# Mutating a minibinder against a thioredoxin-like fold protein

The target is a thioredoxin-like fold domain-containing protein from Ignavibacteriota.

Target sequence: MTLTLIISDNCAACERAKKTLRKIQLDNPHLLTEIVHINSFSDRKISITPALLINNQLFSYGDIEEEKLSAYLKKHSEEETRNHPIYIK

Starting binder: NFRQQYRNILREFRRAAAARDIFLIREVRNGLRTLIRDVADAIQRRQQQQQQQDEEEQRELEALLRSMRRTYRRIERVLRRLQ

Predicted starting complex, target first:
């Protein structure tokens, strides 16, 4: 699971989002996180910053709602466990 | 730039509303709420510094903030209709 934060220059909300993402990564050290500047991002459908993508799909615009993100991560952590079934003969 | 971010929000709102995409409309609303916060903070910061400011620029930021708040209420009405 990869979290991608799309940012722009001179953006107070982007700086807040970076701090939130860092906090979330500390609580979830297995997550892959990256920060990409909007000018370097190839998907031209994103024009609002900050934008948070999870597995390259839009999760949120604007300030990151920690409770919403944490609930999503908890739900999908269980799905990742389910995707590695234990096979016992 | 606040004005460019606002134009991007308006464009994305029009697109999302035309598609009746409730998820995207909600995220555009959060993007707009975030921009409103940043513009309001910028206005307050200028006032607290007690600078002799360009009155035209201050007036323009305040007009921008009023416009964004009207749009926010419009987005909320659209969400109520679609829910």
């Amino acid at each position: 699971m990869t979290l991608t934060l799309i940012i722009s220059d001179n953006c107070a909300a982007c700086e807040r989002a970076k701090k939130t993402l860092r906090k979330i990564q500390l609580d979830n050290p297995h997550l892959l996180t990256e920060i990409v500047h909007i000018n370097s991002f190839s998907d031209r459908k994103i024009s609002i910053t900050p934008a948070l993508l999870i597995n390259n799909q839009l999760f949120s615009y604007g300030d990151i709602e920690e409770e919403k993100l944490s609930a999503y991560l908890k739900k999908h952590s269980e799905e990742e466990t389910r995707n590695h079934p234990i096979y016992i003969k | 730039n606040f004005r460019q971010q606002y134009r991007n929000i308006l464009r994305e709102f029009r697109r999302a509303a035309a598609a009746r995409d409730i998820f995207l409309i909600r995220e555009v609303r959060n993007g707009l709420r975030t921009l409103i916060r940043d513009v309001a903070d910028a206005i307050q910061r200028r006032q607290q510094q007690q600078q002799q400011q360009d009155e035209e620029e201050q007036r323009e930021l305040e007009a921008l903030l009023r416009s964004m708040r009207r749009t926010y209420r419009r987005i909320e009405r659209v969400l109520r209709r679609l829910q």

Every structure and binding verdict here is predicted by computation, and none is measured.

## Mutant 1: E27Q

Modelled in complex with the target, E27Q seems no different as a binder from the starting design. On binder helix 2, E27 lies against target S60 and Y61, hydrogen-bonds to the Y61 backbone and forms a salt bridge with target K68. Glutamine gives up both polar interactions but keeps the packing and also reaches target L58. The charge therefore looks dispensable, but with nothing gained, E27 stays.

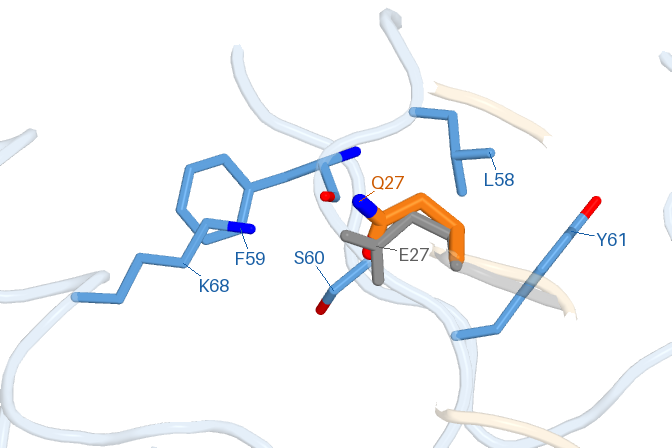
E27Q with target L58, F59, S60, Y61 and K68, showing the old side chain in gray, the new one in orange and target residues in blue. Only one of the repeated predictions is pictured each time, with dashes for its possible hydrogen bonds; only those that persist from model to model count as bonds in the text.

## Mutant 2: I9L+E12T+F23M+R37G

Following these mutations, the target is predicted to be bound far worse than by the starting design. On binder helix 1, L9 and T12 still rest on target I48. On helix 2, M23 loses the phenylalanine's contact with target L58 and F59, while G37 loses both the packing against target R16 and the salt bridge to target D63.

Binder E27 and V28 also stop packing against target Y61. Glycine tends to destabilize helices and may loosen helix 2, though no single mutation can be blamed.

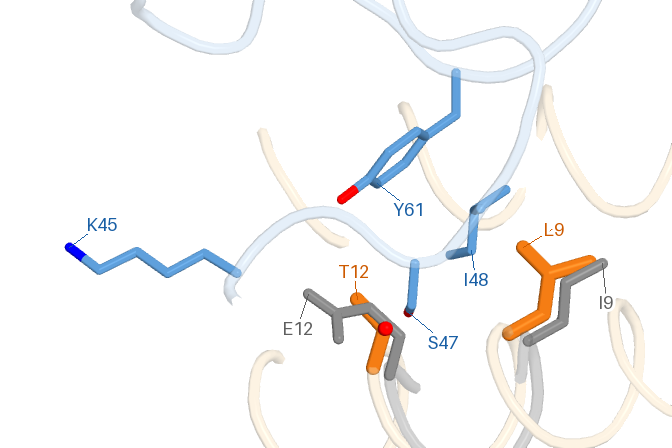
E12T and I9L with target K45, S47, I48 and Y61.

## Mutant 3: Q5L+N8F+R37V+D38I

The model says this set greatly weakens the interface. Originally, Q5 and N8 on binder helix 1 hydrogen-bond to target T49 and the target S47 backbone, while R37 and D38 on helix 2 form salt bridges with target D63 and R16. Hydrophobic side chains cannot supply those bonds, which is a plausible cause. The mutant cannot be placed reliably on the target, so its own contacts are unknown.

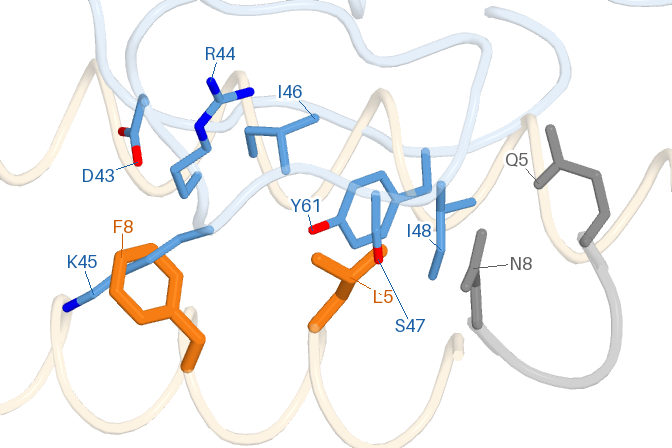
Q5L and N8F overlaid on the earlier design's pose, with target residues D43 through I48 and Y61.

## Mutant 4: D54N

Think of D54N as neutral for predicted binding. Position 54 lies in a binder loop, and neither aspartate nor asparagine makes lasting contact with the target, so the lost charge probably goes unnoticed.

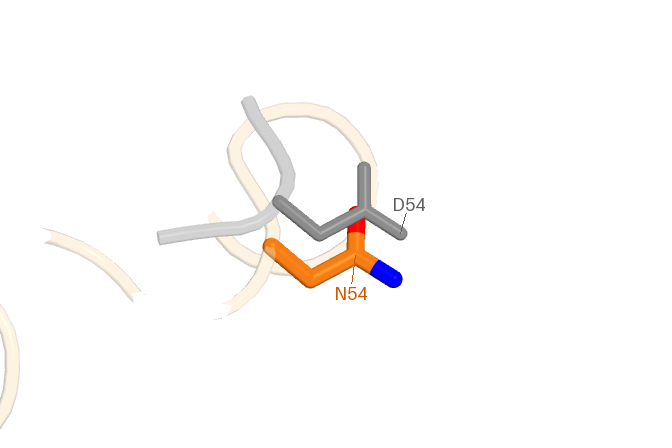
D54N, with no target residue near enough to draw.

## Mutant 5: F23Y

F23Y versus the best design so far: equivalent in predicted binding. F23, on binder helix 2, sits against the hydrophobic target residues L58 and F59. Tyrosine exchanges that packing for a hydrogen bond to the F59 backbone, apparently an even trade, and F23 is kept.

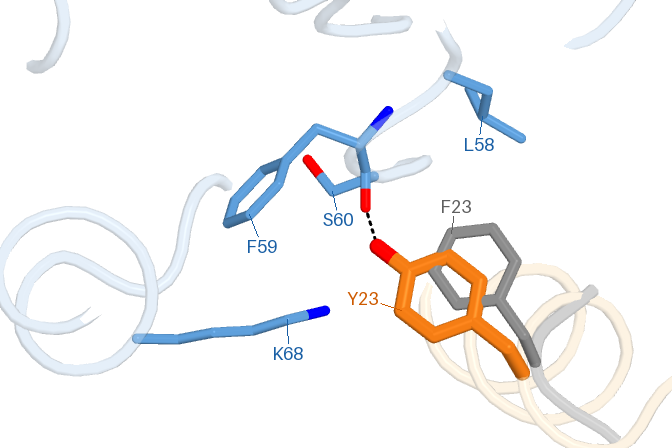
F23Y with target L58, F59, S60 and K68.

## Mutant 6: Q5V+F23E+L24V+R33H

Modelled with the target, this mutant seems a weaker binder than the starting design. V5 on binder helix 1 loses the hydrogen bond to target T49, and E23 on helix 2 leaves target L58 and F59, a greasy patch that offers little to a carboxylate. The other helix 2 positions are marginal to begin with: L24 grazes target L58 and Y61, V24 grazes only L58, and H33 loses the arginine's faint contact with target E65.

Elsewhere, binder E12 picks up target Y61, but binder R37 slips off target R16 and binder D38 loses its bond to the target A13 backbone. The individual effects cannot be separated.

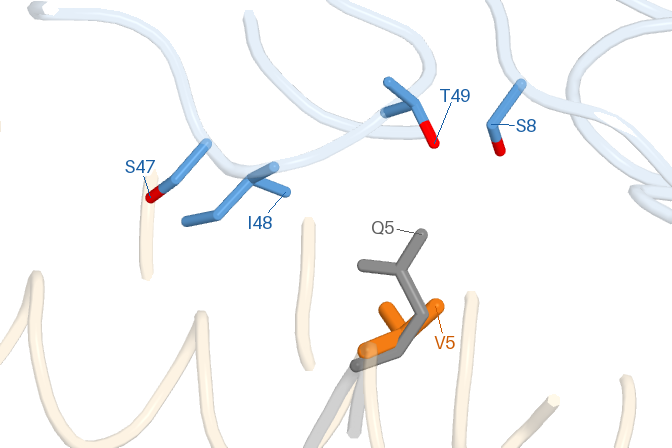
Q5V with target S8, S47, I48 and T49.

## Mutant 7: V28I

After V28I, the target is expected to be bound about as well as before. V28 on binder helix 2 touches target Y61, and the larger isoleucine reaches target I48 too. Binder E12 also gains hydrogen bonds to target S47 and the I48 backbone. The contacts do not explain why these additions bring no benefit, and valine stays.

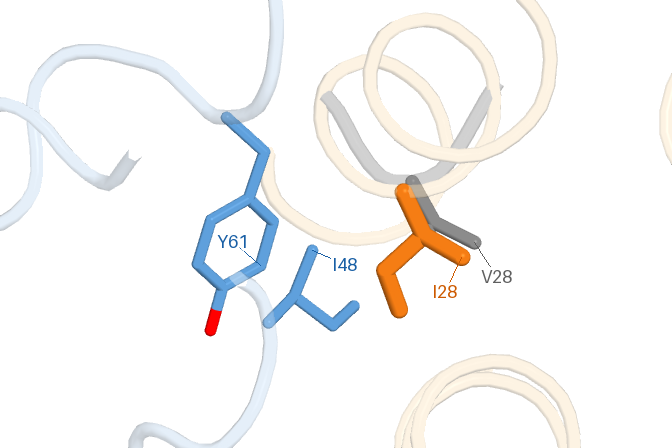
V28I with target I48 and Y61.

## Mutant 8: T34R

According to the model, T34R severely weakens the interface. T34 on binder helix 2 fits against the target loop at G62 and D63 and hydrogen-bonds to the D63 backbone. With arginine there, no trustworthy bound arrangement emerges. A likely reading is that the helix runs so close to the target backbone here that a long, charged side chain has no room.

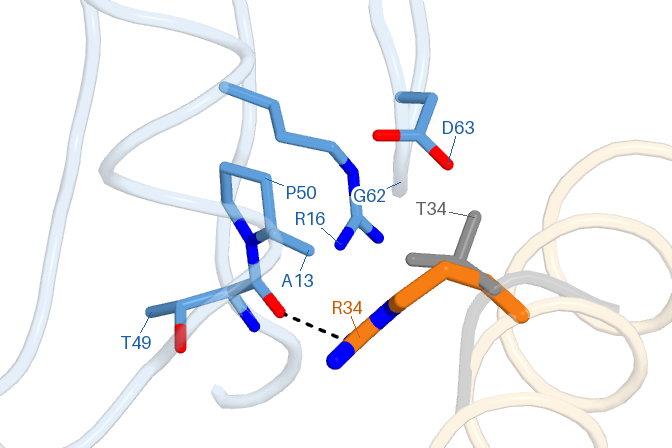
T34R with target A13, R16, T49, P50, G62 and D63.

## Mutant 9: F23R

Count F23R as a neutral mutation for predicted binding. Arginine only brushes target L58 and F59, where phenylalanine sits snugly, and binder E12 gains a hydrogen bond to target Y61. Either that bond compensates or the ring contributes little. Both readings caution against blaming position 23 alone for mutants 2 and 6. The starting design is still the best design so far.

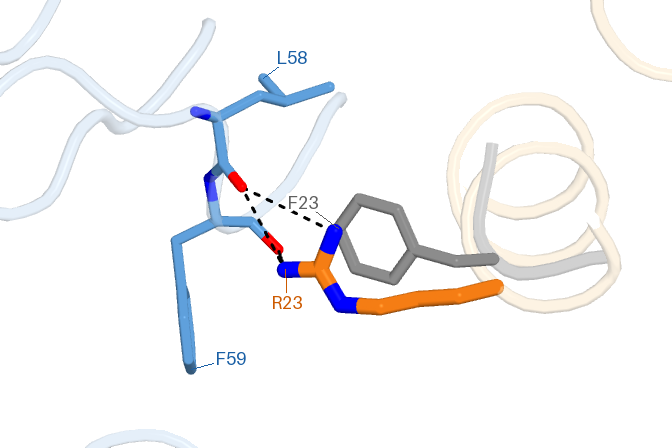
F23R with target L58 and F59.

## Mutant 10: Q5R+F23W+T34S+R74E

This combination versus the starting design: stronger in the prediction. On binder helix 1, R5 swaps the hydrogen bond to target T49 for packing against target C11. On helix 2, W23 covers target L58 and F59 with a larger ring. S34 keeps the contact with target G62 and the bond to the D63 backbone, and adds a hydrogen bond to the D63 side chain. Position 74, on helix 3, has no stable target contact before or after.

Binder E12 also gains a hydrogen bond to target S47, binder V28 reaches target I48, and binder D38 meets target A12, while binder R37 loses its salt bridge to target D63. The small serine may let the helix settle better, but no mutant isolates it. All four mutations are carried forward.

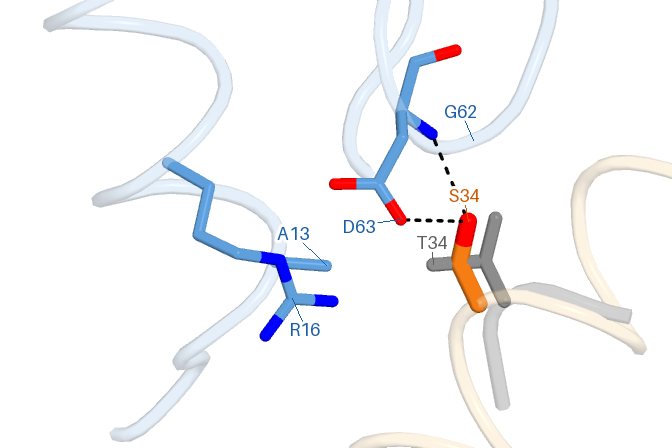
T34S with target A13, R16, G62 and D63.

## Mutant 11: A42E

In the modelled complex, the A42E variant appears to be a much stronger binder than mutant 10. The contacts do not explain this, since neither alanine nor glutamate at this helix 2 position holds on to the target. Glutamate might stabilize the arginine-rich binder or improve long-range electrostatics, but both ideas are guesses. A42E joins the best design so far.

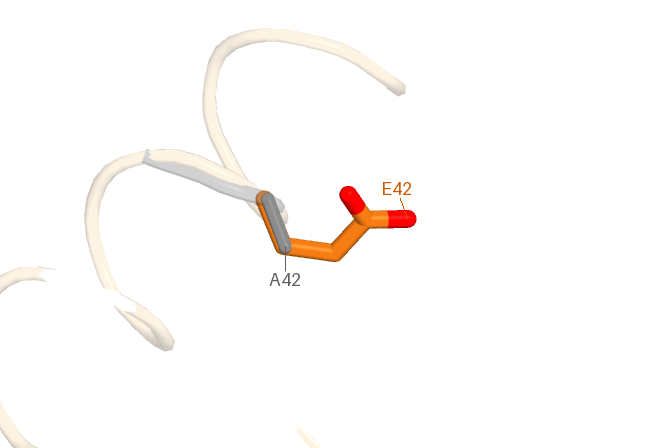
A42E, with no target residue close enough to show.

## Mutant 12: D54N

With D54N added, the target is predicted to be bound about as well as by mutant 11. The binder loop residue again has no regular partner on the target in either form, and the mutation is not kept.

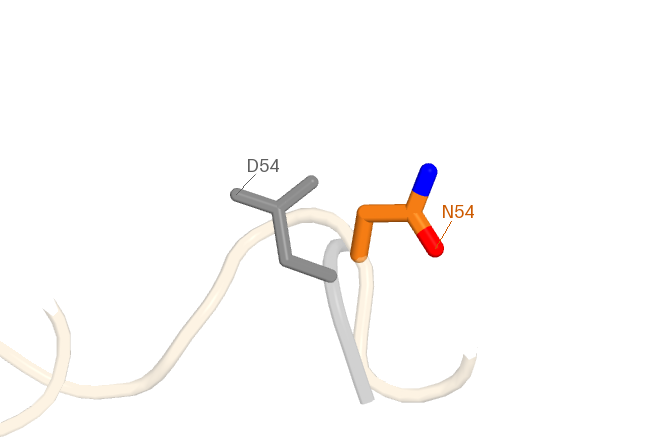
D54N, with no target residue within drawing range.

## Mutant 13: N8I+E12D+E27Q+R37W

The model says these mutations leave the interface about as strong as in mutant 11. On binder helix 1, I8 and D12 give up hydrogen bonds to target S47, although I8 lies against target S47 and I48, and D12 still touches I48. On helix 2, Q27 retains only its packing against target Y61. W37 rests on target R16 and D63 and removes a positive charge from beside R16.

New packing may offset the lost polar bonds, or those bonds may simply matter little. The set is not adopted.

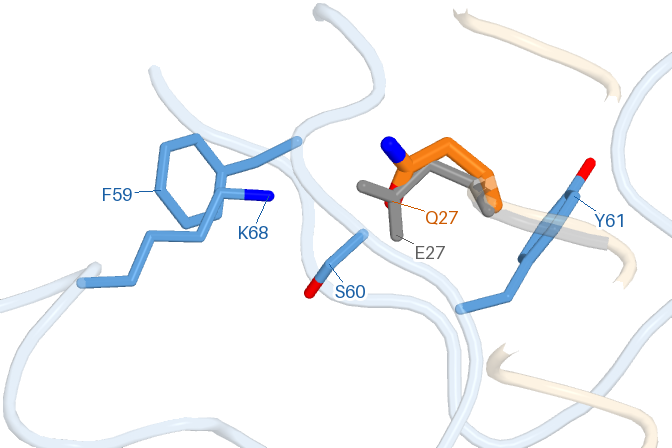
E27Q within the combined mutant, with target F59, S60, Y61 and K68.

## Mutant 14: E27Q

Think of E27Q alone as neutral for predicted binding relative to mutant 11. Binder Q27 stays against target Y61 but loses the backbone hydrogen bond, the contact with target S60 and the salt bridge to target K68. As in mutant 1, that bridge seems to add little, perhaps because pairing charges barely repays the cost of stripping their water. E27 remains.

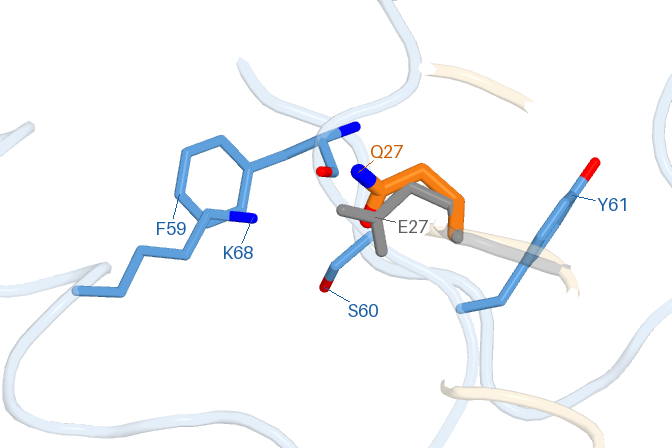
E27Q with target F59, S60, Y61 and K68.

## Mutant 15: R37F

R37F versus the best design so far: computed to be equivalent, so it is left out. R37 on binder helix 2 leans on target R16 despite their shared positive charge. Phenylalanine keeps the contact without the charge, which suggests the repulsion costs little.

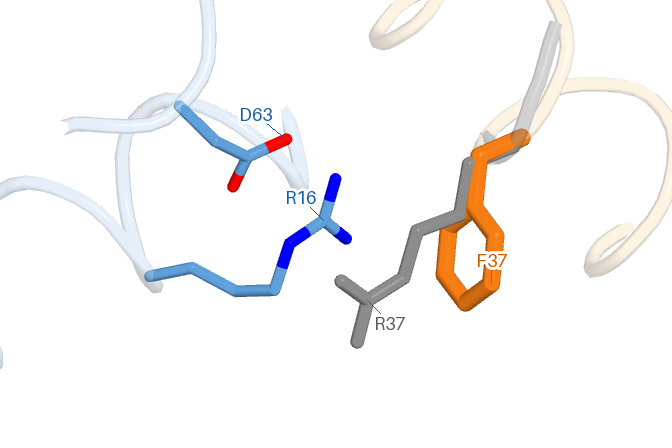
R37F with target R16 and D63.

## Mutant 16: R7Q

The R7Q variant, modelled on the target, seems to bind no differently from mutant 11. Position 7 is on binder helix 1, next to interface residues, but neither side chain engages the target consistently. R7 stays.

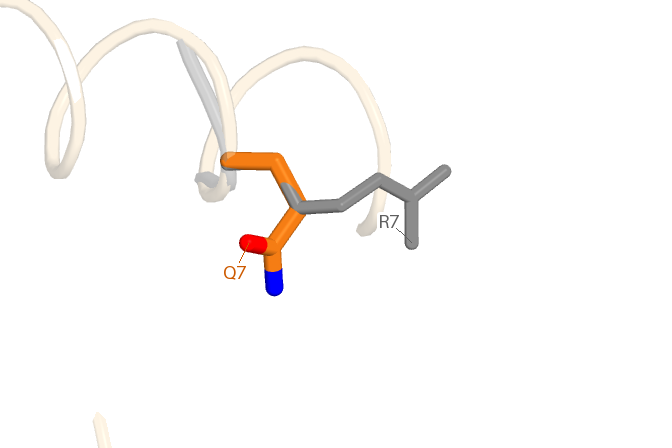
R7Q, with no target residue near enough to appear.

## The final design and what the target wants

The best design overall is mutant 11, which carries Q5R+F23W+T34S+A42E+R74E and is predicted to bind far better than the starting design.

Final binder: NFRQRYRNILREFRRAAAARDIWLIREVRNGLRSLIRDVADEIQRRQQQQQQQDEEEQRELEALLRSMRRTYREIERVLRRLQ

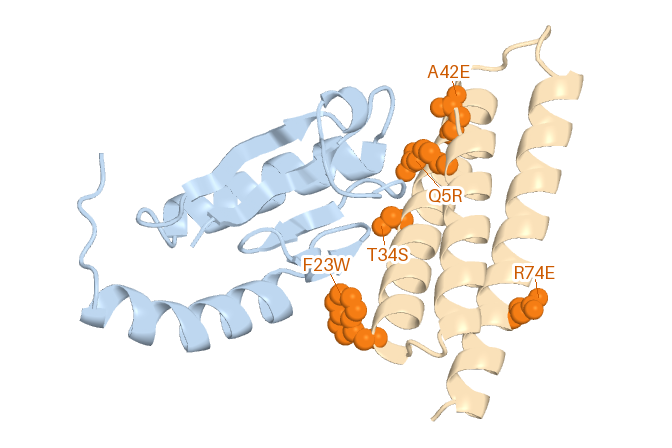
The whole final complex, with the target in pale blue, the binder in pale orange and side chains that differ from the start as orange spheres.

The predictions favor a binder that lays helix 1 against target S47 and I48, and helix 2 along target L58 through D63 and over to A12, A13 and R16. The clearest preference is at binder position 34, where a small hydroxyl side chain, serine or threonine, can bond to the target D63 backbone. Valine or isoleucine suits binder position 28 against target Y61. Binder D38, paired with target R16, is sensible to keep, though it is never changed alone.

On helix 1, the favored design has R5 against target C11, N8 and E12 bonding to target S47, and I9 against target I48. Its R5, W23, S34 and E74 are supported only as a group, whereas E42 brings a large predicted gain as a single change, without direct contact.

Other binder positions are more forgiving. Position 23 accepts aromatic residues or arginine, 27 accepts glutamate or glutamine, and 37 accepts arginine or an aromatic ring against target R16. The predictions argue against arginine at 34, against making 5, 8, 37 and 38 hydrophobic all at once, and against combinations that give up packing at both the L58/F59 and R16 ends of the target site.